Designing a minibinder against a histidine kinase domain

The target is a signal transduction histidine kinase dimerisation/phosphoacceptor domain-containing protein from Chloroflexota.

Target sequence: MPDRTREEWQQRFQEAPDEELIRLLVHDLRGPLTGLISATRLLSTEQTNAEQIRELGQILHRAAHNMELILEAVLEQDRSRRSHLPDDHA

Starting binder: ERRRRRRRARRAEEAEEEAEEVAEEIKRQPKSIDEILEVTLILIMGIEEALEEFKNSDDPREAIRTVLQYALMLKQLIRQLLRLRRRRLQ

Computed backbone of the complex, before any changes:
Amino acid sequence: MPDRTREEWQQRFQEAPDEELIRLLVHDLRGPLTGLISATRLLSTEQTNAEQIRELGQILHRAAHNMELILEAVLEQDRSRRSHLPDDHA
Amino acid sequence: ERRRRRRRARRAEEAEEEAEEVAEEIKRQPKSIDEILEVTLILIMGIEEALEEFKNSDDPREAIRTVLQYALMLKQLIRQLLRLRRRRLQ
């Protein structure tokens, strides 16, 4: 299954109500973070297979990138919702 | 000339201890949700930077230890985000 794109992450959090943003962030970060911890623990122990080292490195990079996209989408929504105030001059 | 018992291979233990210190600091000095999101971004970017060093370094163990440390700190921050959100909704 291909990973979500930056635009797909942005759309997901654009549609979320304010009270759901943190819950969805935590939910969406769990998978990549678990993969990151598991892969780094394998690399921290005895590793003799150069092919496995390369594969685990790619898994780590992909997980970290996905976490960045998720957090950026949430931060963009947080910034946008706070600065989207109507300009009502009295 | 005697061999000294030194802590050589307990680097994973050090990473866990630093993650525990972050969790305790958050309890002592409560942070806002926004502050925790900002630290989360810094840690994710730090992981990406360490992974670039992993690709280019003659000493990949140090980079992998850094990734593990930051990932464990992220795990604690995510738990605190959920706790802070639940306390607000009470």
């Amino acid at each position: 299954m291909p990973d979500r794109t930056r635009e797909e992450w942005q759309q997901r959090f654009q549609e979320a109500p304010d009270e759901e943003l943190i819950r969805l962030l935590v939910h969406d970060l769990r998978g990549p973070l678990t993969g990151l911890i598991s892969a780094t623990r394998l690399l921290s122990t005895e590793q003799t297979n150069a092919e496995q080292i390369r594969e685990l490195g790619q898994i780590l990079h992909r997980a970290a990138h996905n976490m960045e996209l998720i957090l950026e989408a949430v931060l963009e929504q947080d910034r946008s919702r706070r600065s989207h105030l109507p300009d009502d001059h009295a | 000339e005697r061999r000294r018992r030194r802590r050589r291979a307990r680097r994973a233990e050090e990473a866990e201890e630093e993650a525990e210190e972050v969790a305790e600091e958050i309890k002592r000095q409560p942070k806002s949700i926004d502050e925790i999101l900002e630290v989360t971004l810094i840690l994710i970017m730090g992981i990406e930077e360490a992974l670039e060093e992993f690709k280019n370094s003659d000493d990949p163990r140090e980079a992998i230890r850094t990734v593990l440390q930051y990932a464990l700190m992220l795990k604690q921050l995510i738990r605190q985000l959920l706790r802070l959100r639940r306390r607000r909704l009470q």

All structures and binding outcomes here are computed predictions, not measurements.

1. Problem: Binder Leu72 grazes target Ile37 and Arg41, while binder Arg85 rests on target Ile22 and hydrogen-bonds to the Glu19 backbone. How does L72M/R85S fare? Solution: It ranks lower, so the start remains the working design. Met72 only brushes Arg41, and Ser85 keeps Ile22 without the hydrogen bond. That loss may matter, but neither substitution is tested alone.

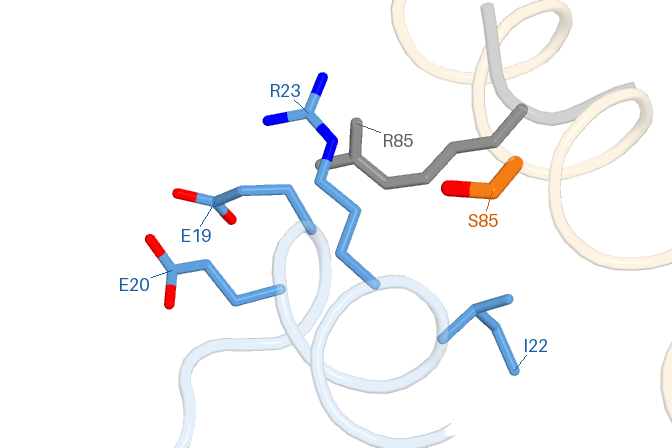
R85S, with the old side chain gray, the new one orange, and target Glu19, Glu20, Ile22 and Arg23 blue. In every panel, a dashed line is a polar contact in that particular model; the discussion ignores those that don't recur across predictions.

2. Problem: Lys55, in the binder's second helix, has no steady target contact. What does K55Q do? Solution: Predicted affinity is higher, and K55Q is kept. Gln55 lightly touches target Gly57, Gln58 and His61. Shifts elsewhere may contribute, including a new salt bridge from binder Glu16 to target Arg41.

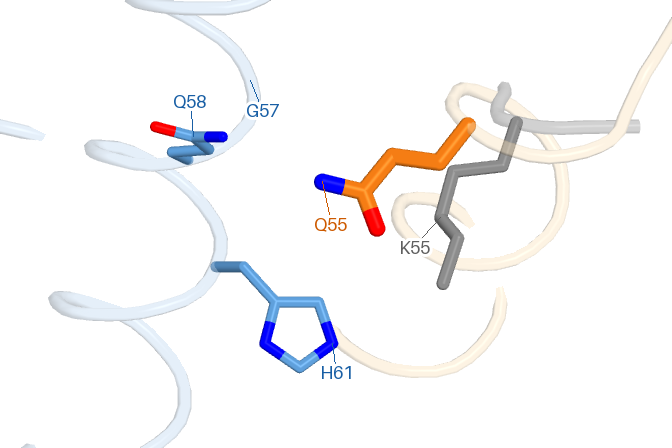
K55Q beside target Gly57, Gln58 and His61.

3. Problem: Binder Asp34 forms a salt bridge with target Arg82 but lies near the like-charged Asp78. How does D34N compare? Solution: It scores below the working design. Asn34 only grazes both residues, suggesting that the salt bridge is worth more than relief from repulsion.

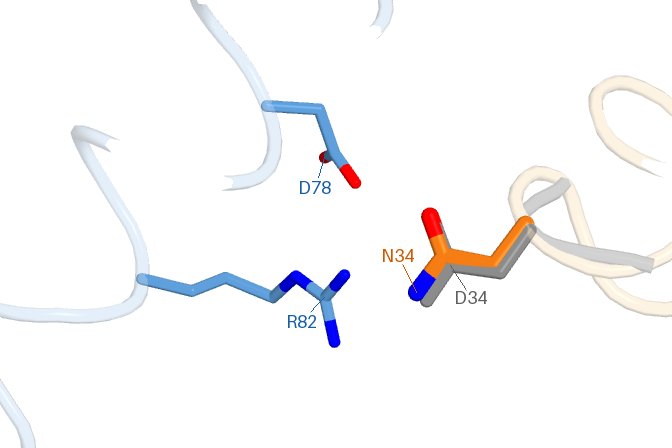
D34N beside target Asp78 and Arg82.

4. Problem: Binder Thr40 lies against target Leu71, and binder Leu72 now against target Ile37. What follows from T40I/L72G? Solution: Predicted affinity is far lower. The binder cannot be placed reliably, so its contacts are unknown. Glycine may weaken the third helix, or isoleucine may crowd the interface.

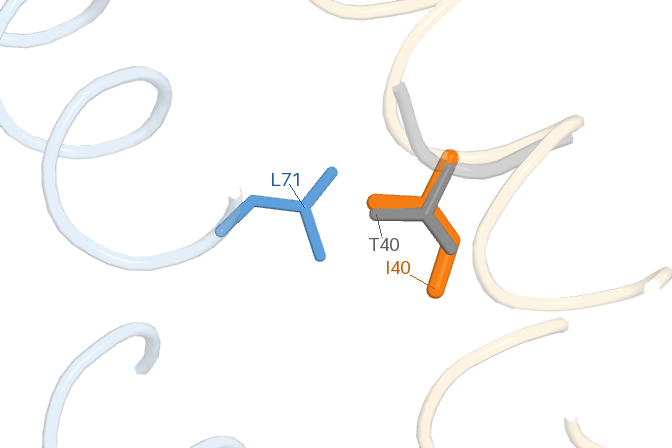
T40I beside target Leu71.

5. Problem: Leu81, in the binder's third helix, skims target Ile22, Leu25 and Val26. Where does L81V rank? Solution: It ranks lower. Val81 settles against Val26, but other contacts rearrange, and binder Glu16 loses its salt bridge with target Arg41. The shorter, branched side chain may alter how the helices sit.

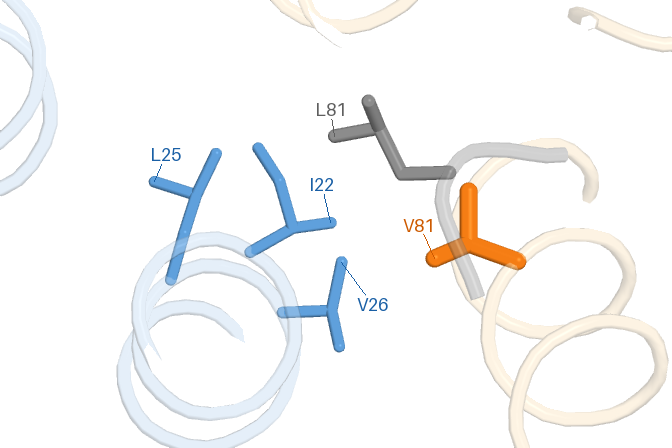
L81V with target Ile22, Leu25 and Val26.

6. Problem: Binder Phe54 covers target Ile53 and Gly57. What is the effect of F54R? Solution: Predicted affinity is lower. Arg54 makes only glancing contact with these residues and target Leu43. A flexible, charged chain probably fits this nonpolar patch less well than a flat ring.

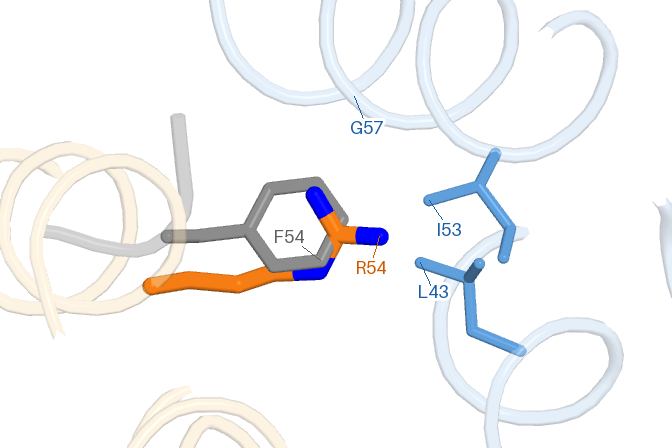
F54R with target Leu43, Ile53 and Gly57.

7. Problem: Binder Leu82 lightly touches target Val26 and Arg30. How does L82F fare? Solution: The variant scores below the working design. Phe82 presses against Val26, but binder Arg85 loses its hydrogen bond to the target's Glu19 backbone. The bulkier ring may displace this neighbor.

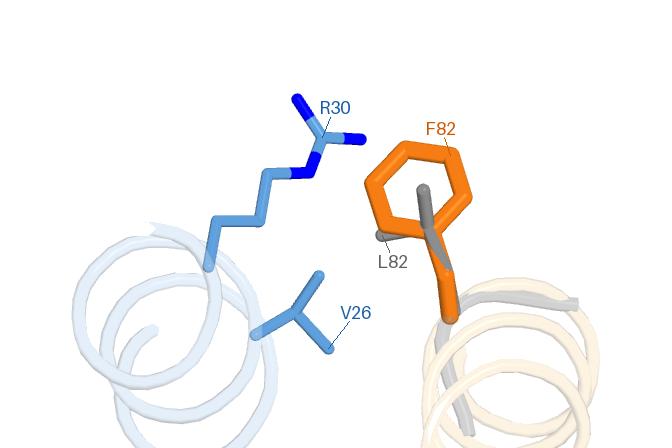
L82F near target Val26 and Arg30.

8. Problem: Binder Asp34 still pairs with target Arg82, close to Asp78. What happens with D34E? Solution: It ranks lower. Glu34 keeps the salt bridge and avoids Asp78, yet binder Leu37 loses contact with target Ile22, as it does with D34N. Aspartate's length and charge together may preserve the nearby packing.

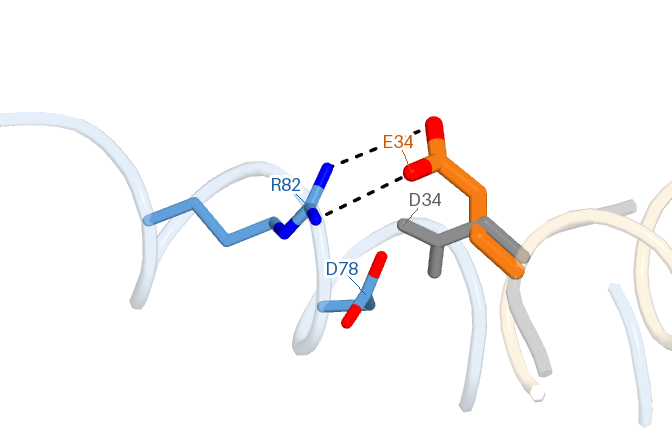
D34E near target Asp78 and Arg82.

9. Problem: Binder Ile78 nestles against target Val26 and Leu29. What does I78V change? Solution: Predicted affinity is lower. Val78 retains Val26 but no longer reaches Leu29, so isoleucine's extra carbon probably helps fill this hydrophobic site.

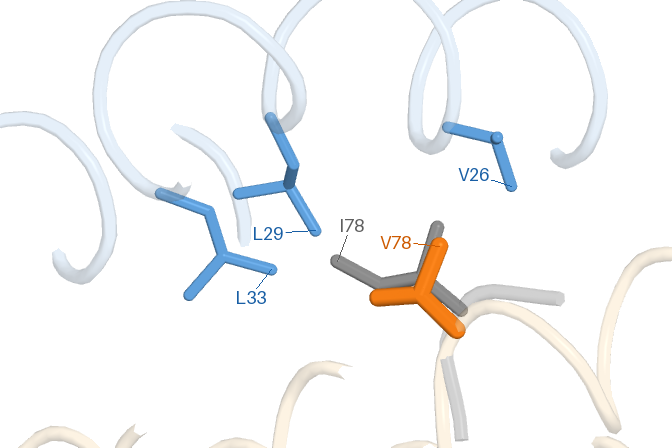
I78V with target Val26, Leu29 and Leu33.

10. Problem: Binder Phe54 rests on target Ile53 and Gly57. How does F54Y compare? Solution: Tyrosine scores below phenylalanine. It keeps both contacts and hydrogen-bonds to the Ile53 backbone, while binder Arg8 loses its packing against target Ser44. The local contacts do not explain the drop, though partly burying a hydroxyl may carry a cost.

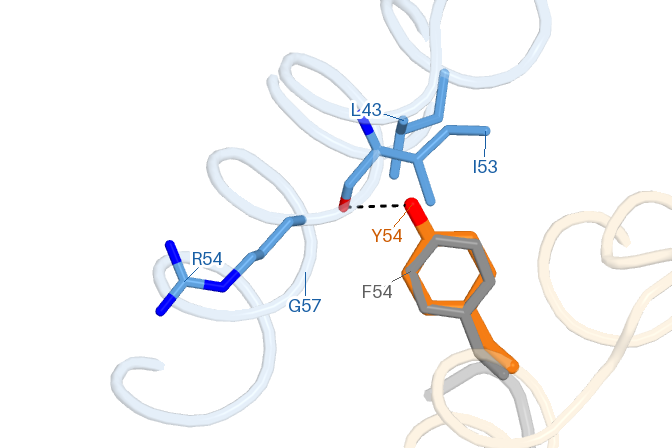
F54Y with target Leu43, Ile53, Arg54 and Gly57.

11. Problem: Leu68, in the binder's third helix, sits against target Thr40. Where does L68I rank? Solution: It ranks far lower, and modeling yields no dependable binding arrangement. The two side chains are the same size, so isoleucine's branch next to the backbone may fit poorly here.

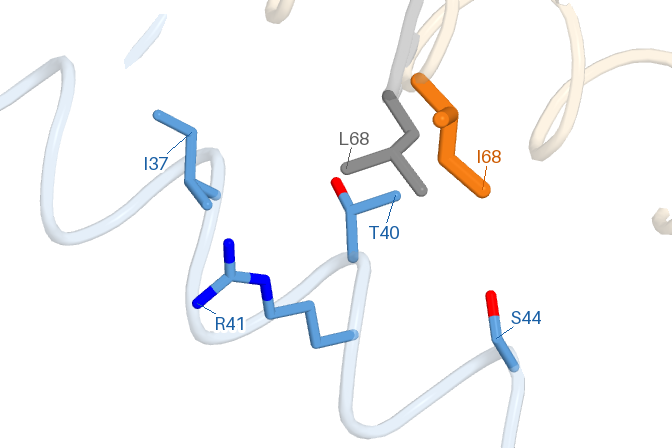
L68I with target Ile37, Thr40, Arg41 and Ser44.

12. Problem: Binder Ile44 contacts target Met67, Glu68 and Leu71, and binder Ala71 meets target Ile37. What comes of I44R/A71I? Solution: The pair scores far below the working design, with no trustworthy complex to inspect. Burying a charge at position 44 or adding bulk at 71 could each be responsible.

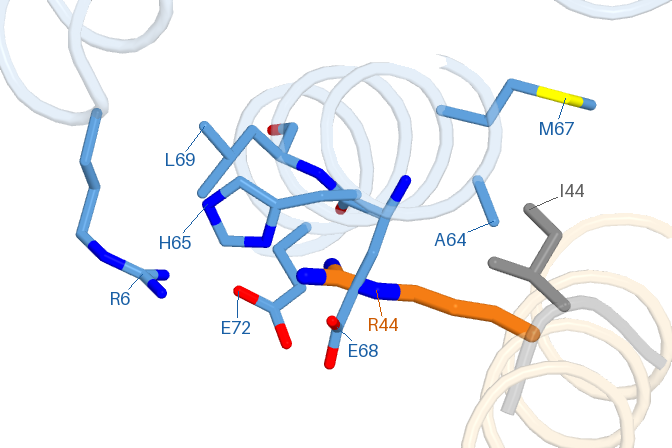
I44R overlaid on the earlier complex, near target Ala64, Met67, Glu68 and Glu72.

13. Problem: Arg8, in the binder's first helix, touches target Ser44 and hydrogen-bonds to the Leu43 backbone. How does R8N fare? Solution: It ranks higher and joins the working design. Asn8 just brushes Ser44, and binder Phe54 loses contact with target Gly57, so the contacts leave this gain unexplained.

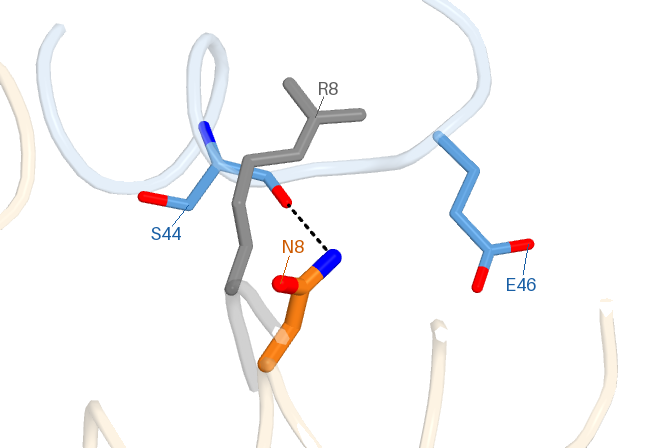
R8N near target Ser44 and Glu46, with the old binder overlaid on the new complex.

14. Problem: Binder Met45 has no stable target contact, and binder Leu68 leans on target Thr40. What does M45R/L68H do? Solution: Predicted affinity is higher, and both substitutions carry forward. Arg45 forms salt bridges with target Glu68 and Glu72. His68 fits against target Ile37, Thr40 and Arg41 and hydrogen-bonds to Thr40, while binder Glu48 gains a hydrogen bond to the target's His65 backbone. Charge pairing and the polar ring may both help, but this step cannot separate them.

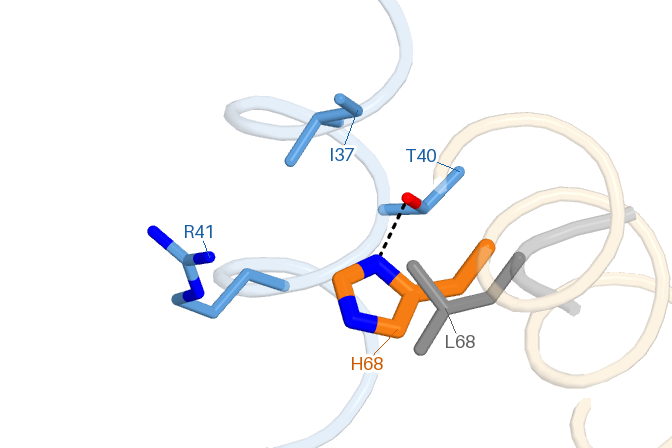
L68H with target Ile37, Thr40 and Arg41.

15. Problem: Binder Ile64 lies against target Thr40 and Leu43. What is the effect of I64M? Solution: The ranking is about the same, and Ile64 stays. Met64 keeps Leu43 and exchanges Thr40 for target Leu60, while binder Pro60 loses target Ile53. The gains and losses plausibly cancel.

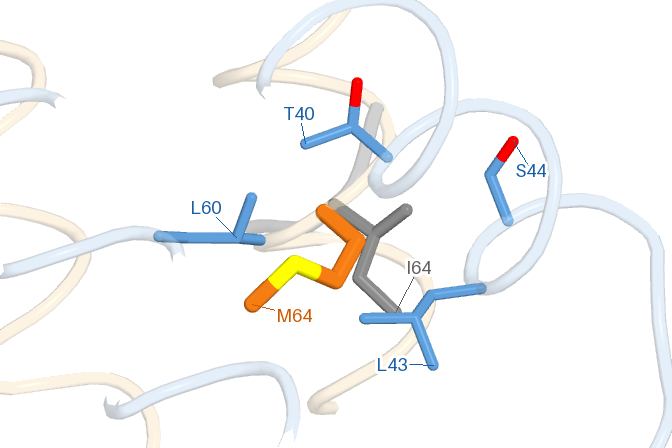
I64M with target Thr40, Leu43, Ser44 and Leu60.

16. Problem: Binder Arg2 makes no lasting target contact. Binder Arg85 hydrogen-bonds to the target's Glu19 backbone, pairs with Glu20, and touches Ile22 and the like-charged Arg23. How does R2E/R85H compare? Solution: Predicted affinity is essentially unchanged, and neither substitution is kept. Glu2 also lacks a steady partner, while His85 rests on Glu19 and Ile22 and retains the backbone bond. That bond may matter more than the salt bridge, consistent with step 1.

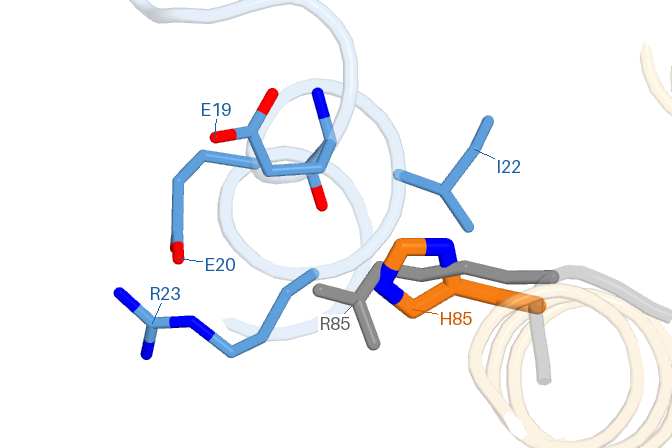
R85H with target Glu19, Glu20, Ile22 and Arg23.

The best design comes from step 14, carries R8N/M45R/K55Q/L68H, and ranks far higher than the start.

Final binder: ERRRRRRNARRAEEAEEEAEEVAEEIKRQPKSIDEILEVTLILIRGIEEALEEFQNSDDPREAIRTVHQYALMLKQLIRQLLRLRRRRLQ

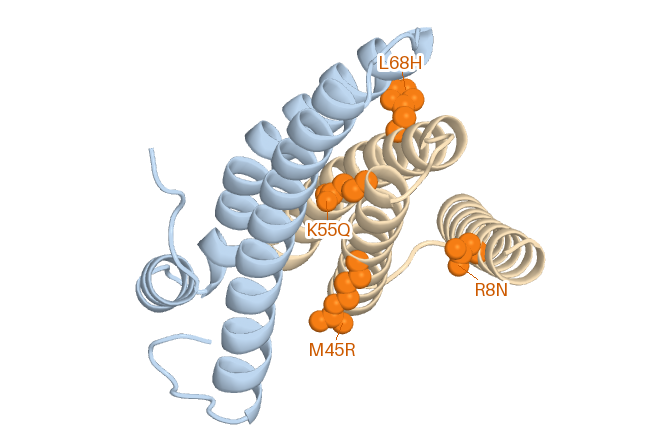
The final complex, with the target pale blue, the binder pale orange, and side chains that differ from the start as orange spheres.

Against this target, the predictions favor a largely nonpolar face on the binder's second and third helices. Binder Leu37, Leu41, Ile44 and Leu51 cover the target stretch from Leu60 to Leu75, while binder Ala71, Leu74 and Ile78 follow the stretch from Val26 to Ile37. Shape matters: the models prefer phenylalanine at binder position 54, isoleucine at 78 and leucine at 81 and 82, whereas 64 accepts isoleucine or methionine.

Around that face, they favor polar binder residues: Asp34 opposite target Arg82, Arg45 by the target's acidic patch in combination with binder His68, and probably a side chain at 85 that can bond to the target's Glu19 backbone. Neutral amides at binder positions 8 and 55 also rank higher, for less certain reasons. The predictions argue against neutralizing or lengthening Asp34, adding polarity at 54 and, especially, placing isoleucine at 68. T40I/L72G and I44R/A71I are also strongly disfavored, although the evidence applies only to each pair as a whole.